Mutating a helical minibinder against a bacterial isomerase

The target is 5-carboxymethyl-2-hydroxymuconate Delta-isomerase from Rhodobacterales, or possibly one domain of it.

Target sequence: MPHLMIDYSPNLEATVDISALCDHIRRAAIETGVFPMAGIRVRAFAASHVSIADGDAKHGYIDISVRLRKGRSTAAKRAATQAIFNAASTFLAPVMAQHSIALSMEMRDIDPILSPKSGTIRDHL

The site is built largely from loops and neighbouring helices, and it mixes nonpolar patches, exposed backbone and charged side chains, mostly positive. A 77-residue minibinder meets it with two helices.

Starting binder: HPSRAEIRRMIRRTLRILSRLNERLDQLQSALEAAEARAPGNPEAQAEARRTRRQIRETQRRLDFYFGILQMLRAMQ

Backbone model:
């Protein structure tokens, strides 16, 4: 059950198509081969209040958090993390060339015993 | 020497296999959670948990194998 969450500063909405970024990350996640298709869900949230670095309002950020049930090898997770981060970097490169943006990402394991789930997306693929 | 098109087809097939194995791992982990919840004082549930853990390890080995194939194919592009 991979949760891919994008947390970002709202000042980026003027320069970044956040919906397109979500779709780009979804495609990158599929290509990693480490996620079940029915479980891939990408969503984005703008921060209500932001303070970055020296406090200058020109700064922005995008943070990508990925959670998946444990059981993949460290090598597979490392490769998936790098692939998703590179996809985000490529998508954002034109904007980051012109604007102050911090891009970061992290992948974390979820304990399967503590992550019950139910759903029908698989029935509609 | 396989063509670029042949490599892309092999990658797509490998991704389909990985997707099925990821779904199976996911289902086995849910089955393990259910068995673990019943296991205190319950030898039958304990045995079920042990069988499920073996199936998880088997699935993980197949995931590692096919992930290695995927990485090799991508290096050929």
């Amino acid at each position: 059950m991979p949760h891919l969450m994008i947390d970002y500063s709202p000042n980026l909405e003027a320069t970044v198509d956040i919906s397109a970024l979500c779709d780009h990350i979804r495609r990158a996640a599929i290509e990693t081969g480490v996620f079940p298709m029915a479980g891939i869900r990408v969503r984005a949230f703008a921060a209500s209040h932001v303070s970055i670095a020296d406090g200058d309002a020109k700064h922005g950020y995008i943070d990508i958090s990925v959670r998946l049930r444990k059981g993949r090898s460290t090598a597979a997770k490392r490769a998936a993390t790098q692939a998703i981060f590179n996809a985000a970097s490529t998508f954002l490169a034109p904007v980051m060339a012109q604007h102050s943006i911090a891009l970061s990402m992290e992948m974390r394991d979820i304990d399967p015993i503590l992550s019950p789930k139910s759903g029908t997306i698989r029935d509609h693929l | 020497h396989p063509s670029r098109a042949e490599i892309r087809r092999m990658i797509r097939r490998t991704l389909r296999i990985l997707s099925r194995l990821n779904e199976r791992l996911d289902q086995l982990q849910s089955a393990l959670e259910a068995a673990e919840a019943r296991a205190p004082g319950n030898p039958e549930a304990q045995a079920e948990a042990r069988r499920t853990r073996r199936q998880i390890r088997e699935t993980q080995r197949r995931l590692d194998f096919y992930f290695g194939i995927l990485q090799m194919l991508r290096a050929m592009q």

Every structure and binding outcome here comes from computation, with nothing measured. Each round is compared with the baseline, the best design so far.

Q: Binder E36, on the first helix, only grazes target I113. Does the E36→V variant lose predicted affinity?

A: No, predicted affinity is preserved, and the baseline stands. Valine also just brushes I113, so this position is probably too peripheral to matter much.

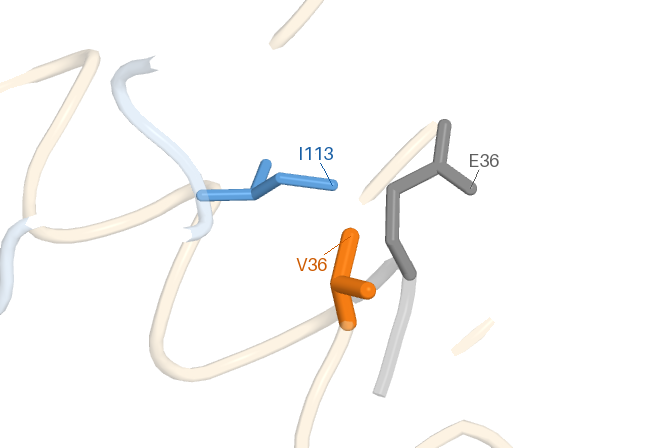
E36→V beside target I113, with the old side chain gray, the new one orange and the target blue. Throughout, dashed lines are the polar contacts of just the one model drawn; only those that persist from model to model count as bonds in the text.

Q: Binder L18, on the first helix, rests against target G33. Suppose we swap in L18→V. Would that be an upgrade?

A: No, a large predicted downgrade. The binder has no reliable placement on the target. Glycine offers only backbone to lean on, and the shorter, beta-branched valine may fail to reach it.

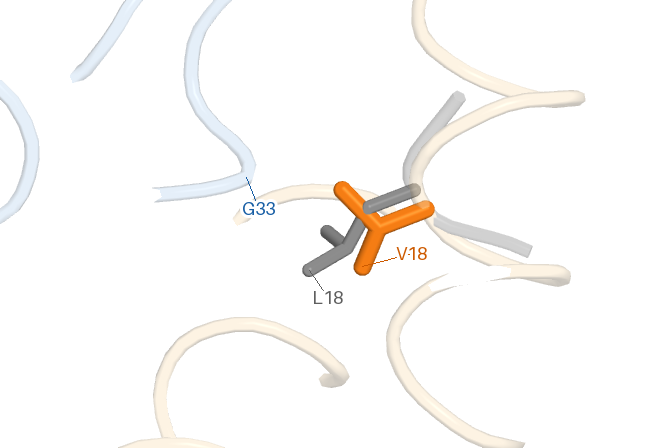
L18→V beside target G33.

Q: Binder L25, further along that helix, lies against target R72. Is modelled binding lost with L25→D?

A: No, it is preserved in the model, and the baseline keeps leucine. Aspartate skims target R69, while binder N22, D26 and Q29 lose contacts with target V34, the R69 backbone and the K70 backbone, respectively. Negative charge near the arginines may compensate.

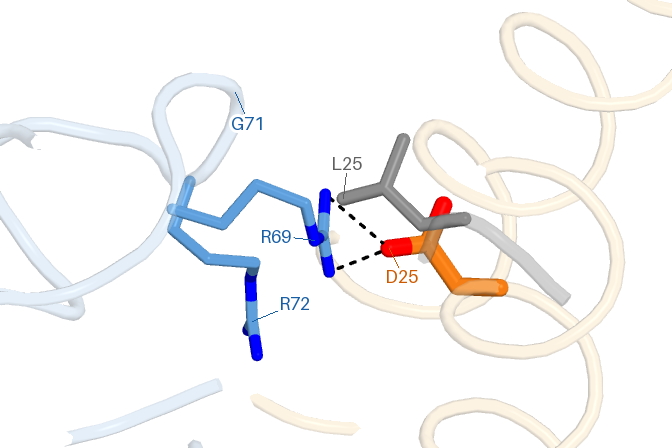
L25→D with target R69, G71 and R72.

Q: Take the same leucine against target R72. Does the L25→Q variant lose predicted affinity?

A: Yes, predicted affinity falls, and no dependable bound arrangement emerges. Glutamine may surrender leucine's packing without offering aspartate's compensating charge.

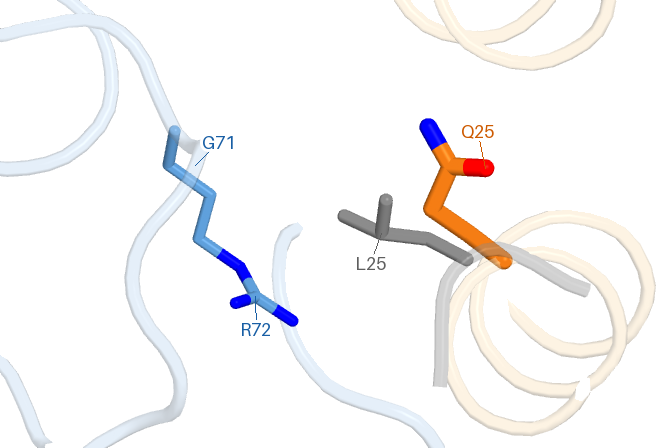
L25→Q with target G71 and R72.

Q: Binder Q29 touches target R69 and P112 and hydrogen-bonds to the K70 backbone. Binder R74, on the second helix, holds target E31 by a salt bridge and a backbone hydrogen bond. Would Q29→S with R74→H be an upgrade?

A: No, the prediction is more of a wash, and neither is kept. Serine hardly reaches R69, and histidine hardly reaches E31. New contacts, from binder S19 to the target M37 backbone and binder L25 to target G71, may offset those losses.

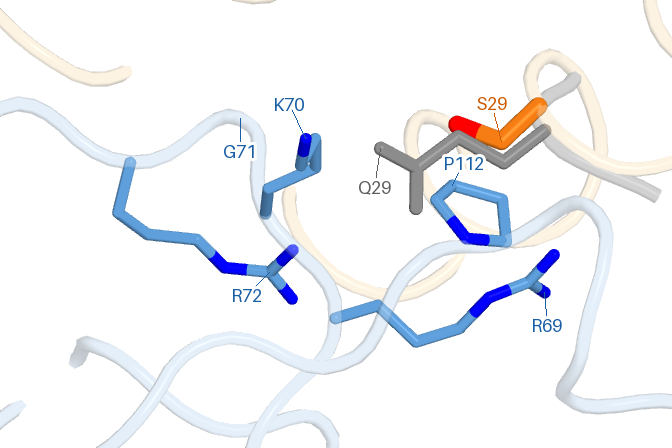
Q29→S with target R69, K70 and P112.

Q: Binder L18 touches target G33. Binder N22 hydrogen-bonds to target R72 and the G33 backbone while nestling against V34, F35 and P36. Is modelled binding lost with L18→S and N22→I together?

A: Yes, modelled binding declines sharply, leaving the binder's placement uncertain. Serine has less reach than leucine, and isoleucine's side chain cannot hydrogen-bond, so either or both could be responsible.

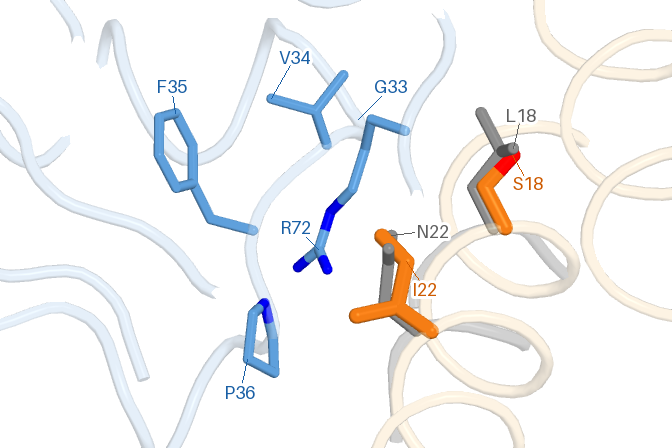
L18→S and N22→I with target G33 through P36 and R72.

Q: Binder E33, late in the first helix, leans on target I113. Does the E33→V variant lose predicted affinity?

A: No, it gains predicted affinity and becomes the baseline. Valine touches both P112 and I113, a nonpolar target patch that probably suits it better than a charged side chain. Elsewhere, binder S19 bonds to the target M37 backbone and binder D26 settles against target K117, while binder Q29 leaves target R69.

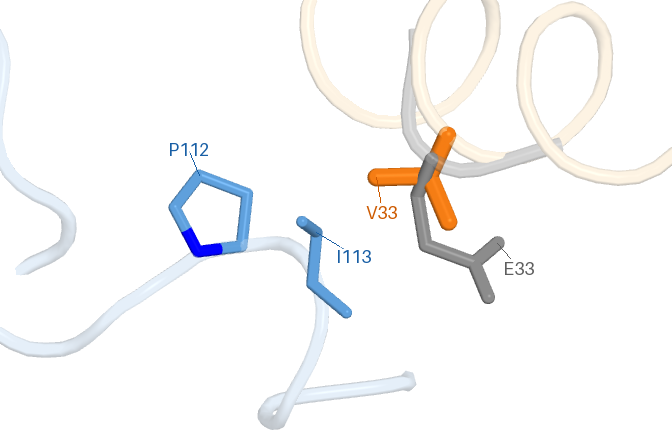
E33→V with target P112 and I113.

Q: Binder L18 meets target G33, and binder F67, on the second helix, covers target V34, A76 and A79. Suppose we make L18→Q and F67→W. Is that an upgrade?

A: No, it is computed to be about even, so the baseline stays. Glutamine still reaches G33, consistent with length mattering there. Tryptophan keeps both alanine contacts and trades V34 for target A75. Their separate effects remain unknown.

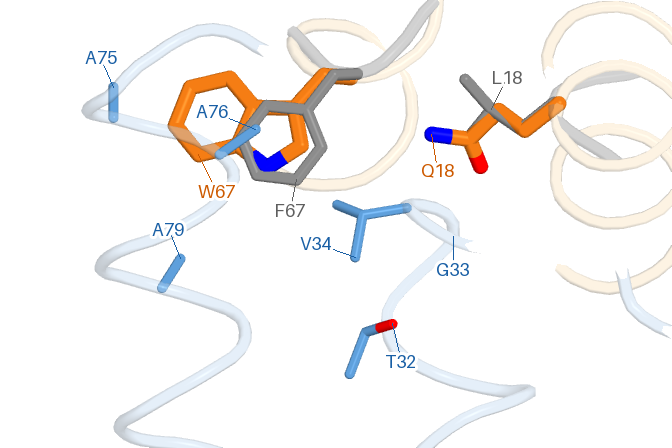
L18→Q and F67→W with target G33, V34, A75, A76 and A79.

Q: Binder S19, on the first helix, hydrogen-bonds to the backbone of target M37. Is modelled binding lost with S19→L?

A: Yes, modelled binding declines. Leucine touches M37 but cannot make the hydrogen bond, which is the likely cost. Binder D26 also stops packing against target K117, though binder Q29 regains target R69.

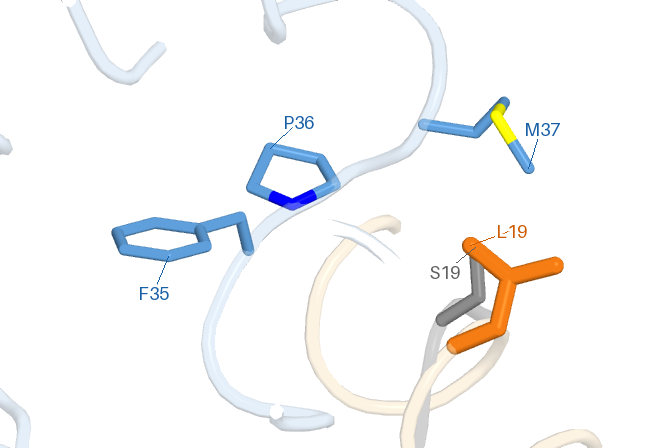
S19→L with target F35, P36 and M37.

Q: Binder N22 bonds to target G33 and R72 and lies against V34 through P36. Does the N22→Y variant lose predicted affinity?

A: Yes, the predicted loss is large. Tyrosine touches V34, P36 and R72, but both hydrogen bonds disappear. Its bulky ring apparently cannot place a polar group where the small amide does.

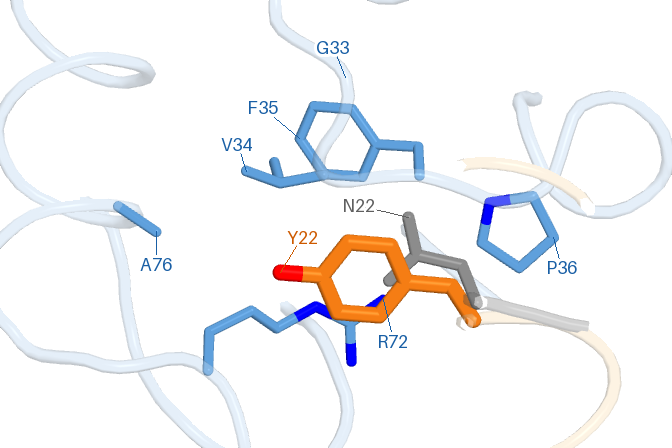
N22→Y with target G33 through P36, R72 and A76.

Q: Binder S19 bonds to the target M37 backbone, and binder F67 sits on target V34, A76 and A79. Would S19→I with F67→Y be an upgrade?

A: No, a predicted downgrade. Tyrosine keeps the same partners, while isoleucine replaces the M37 hydrogen bond with packing. The resemblance to S19→L points toward position 19, though tyrosine may contribute.

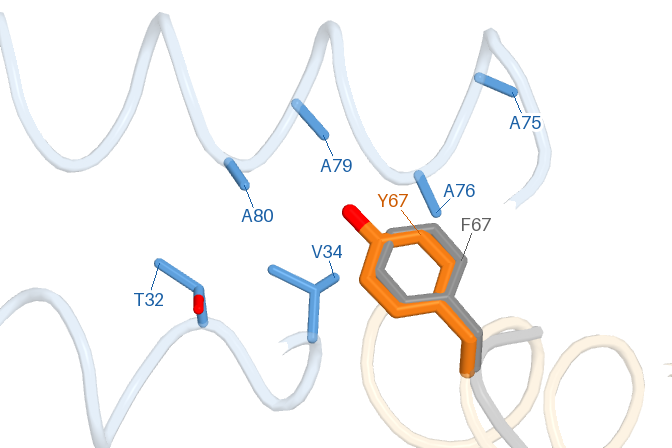
F67→Y with target V34, A76 and A79.

Q: Binder Q27, on the first helix, has no consistent contact with the target. Is modelled binding lost with Q27→D?

A: No, modelled binding improves, and D27 joins V33 in the baseline. Aspartate forms a salt bridge with target R122, already a partner of binder E23. The gain likely comes from adding a charge pair without sacrificing a contact.

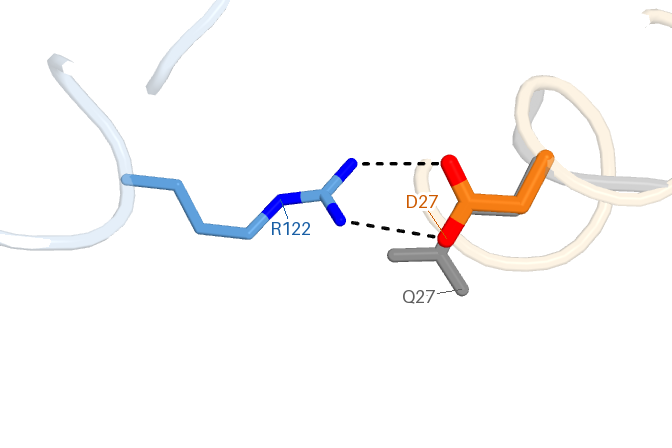
Q27→D beside target R122.

Q: In this baseline, binder N22 still bonds to target G33 and R72. Does N22→Y lose predicted affinity here?

A: Yes, predicted affinity again drops steeply. Tyrosine touches target G33, V34, P36 and R72 without either hydrogen bond. Binder L25 also loses target R72, and binder Q60 loses its bond to the target G71 backbone, suggesting that the ring disturbs its surroundings.

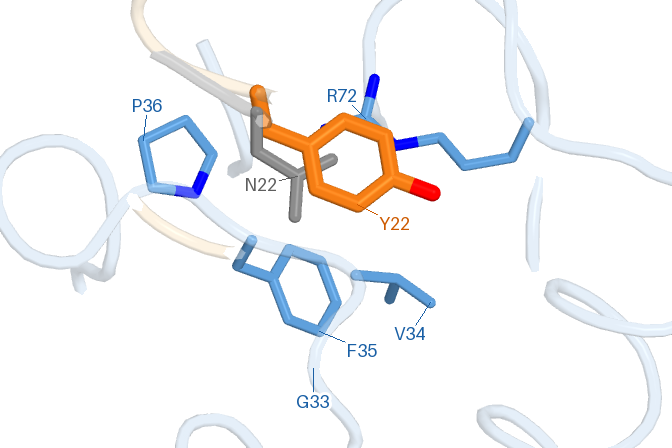
N22→Y with target G33 through P36 and R72.

Q: Suppose that asparagine, bridging target G33 and R72, gives way to a small nonpolar residue. Would N22→V be an upgrade?

A: No, a computed downgrade. Valine keeps only target V34 and P36. Binder S19 loses its bond to target M37, binder E23 leaves P36, and binder D26 trades packing against target K117 for a salt bridge with R69. Since small and large replacements both suffer, the amide's hydrogen bonds probably matter.

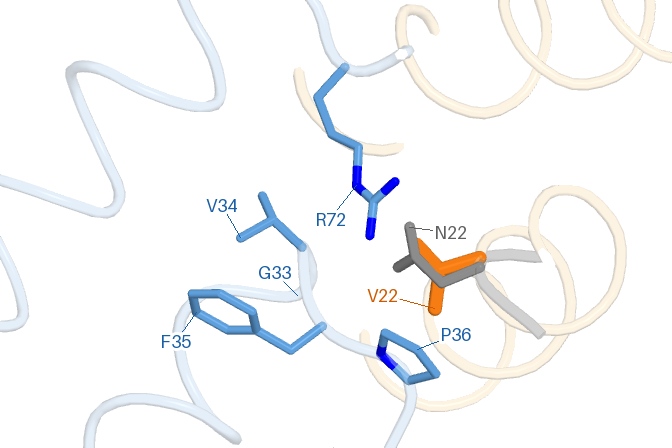
N22→V with target G33 through P36 and R72.

Q: Binder S19 bonds to the target M37 backbone, and binder R74 engages both the charge and the backbone of target E31. Is modelled binding lost with S19→N and R74→Y?

A: No, modelled binding strengthens, and both enter the baseline. Each keeps its backbone hydrogen bond, while the E31 salt bridge and binder E23's contact with target P36 vanish. These contacts do not explain the gain, and neither mutation can be credited alone.

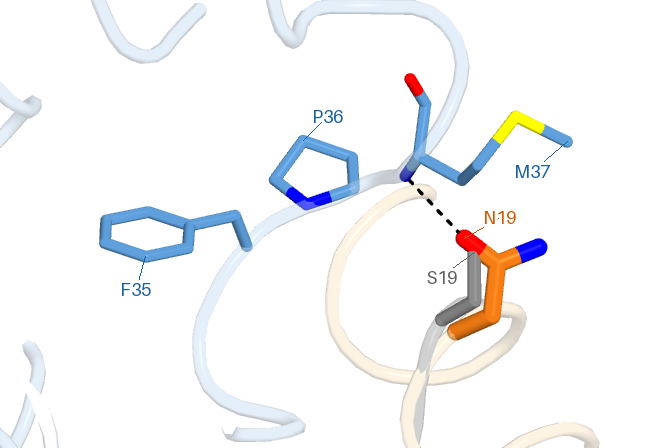
S19→N with target F35, P36 and M37.

Q: Binder V33 touches target P112 and I113. Does the V33→A variant lose predicted affinity?

A: No, predicted affinity holds, and valine stays in the baseline. Alanine touches only I113, and binder Q29 regains target R69. Valine's earlier advantage may therefore owe more to removing glutamate than to reaching P112.

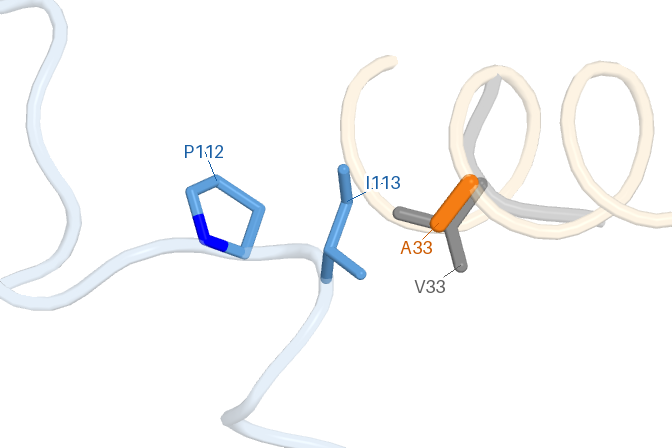
V33→A with target P112 and I113.

Q: Binder Q29 bonds to the target K70 backbone and rests on P112. Suppose we swap in Q29→R. Would that be an upgrade?

A: No, a predicted downgrade. Arginine keeps P112 but loses the hydrogen bond. The earlier variant carrying S29 tolerates that loss, so added bulk or positive charge near target R69 and K70 is the likelier cause.

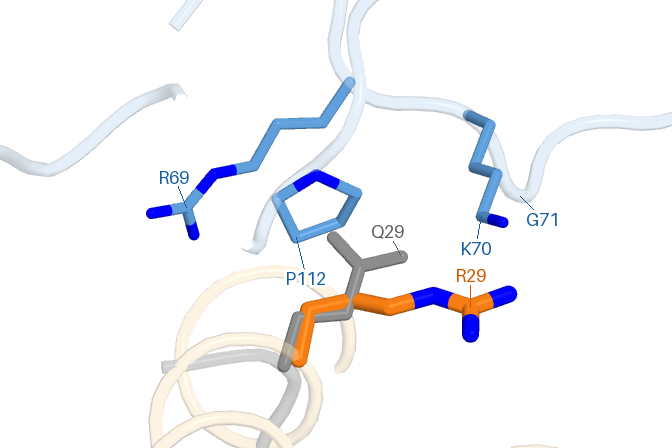
Q29→R with target R69, K70, G71 and P112.

Q: Binder S30, on the first helix, hydrogen-bonds to target R69. Is modelled binding lost with S30→D?

A: No, modelled binding is preserved, and the baseline is unchanged. Aspartate forms salt bridges with target R69 and K117. Their benefit may be cancelled by the cost of shedding water or by repulsion from binder D26 and D27.

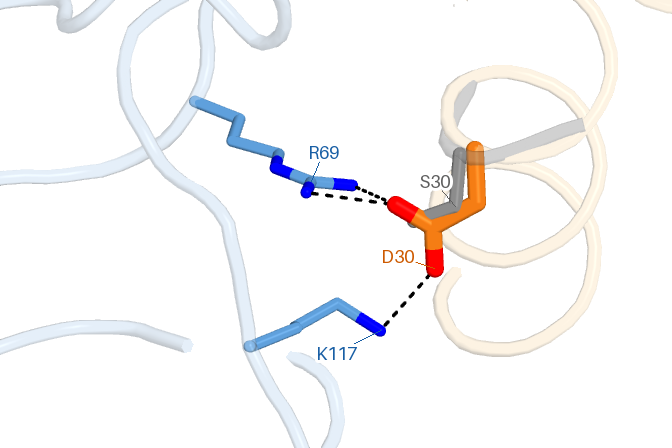
S30→D with target R69 and K117.

The best design overall carries S19→N, Q27→D, E33→V and R74→Y. It is predicted to bind far better than the start, with a confidently modelled interface.

Final binder: HPSRAEIRRMIRRTLRILNRLNERLDDLQSALVAAEARAPGNPEAQAEARRTRRQIRETQRRLDFYFGILQMLYAMQ

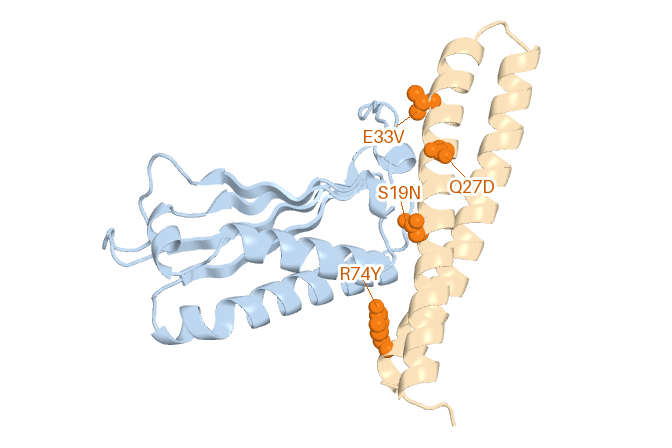
The final complex, with the target pale blue, the binder pale orange and side chains that differ from the start as orange spheres.

The predictions favor a binder whose first helix carries most of the interface. Along target G33 to M37, they favor leucine or a side chain of similar reach at binder position 18, a small hydrogen-bonding residue at 19, and asparagine at 22. Further along, the favored binder presents acidic E23, D26 and D27 to target R122 and K117, keeps L25 and Q29 against the loop from target K70 to R72, and puts a small nonpolar residue at 33 against target I113. On the second helix, it has an aromatic ring at 67 and, tested only alongside N19, tyrosine at 74.

The predictions argue against replacing binder N22 with an aromatic or nonpolar residue, and against valine at 18, bulky nonpolar residues at 19, glutamine at 25 and arginine at 29.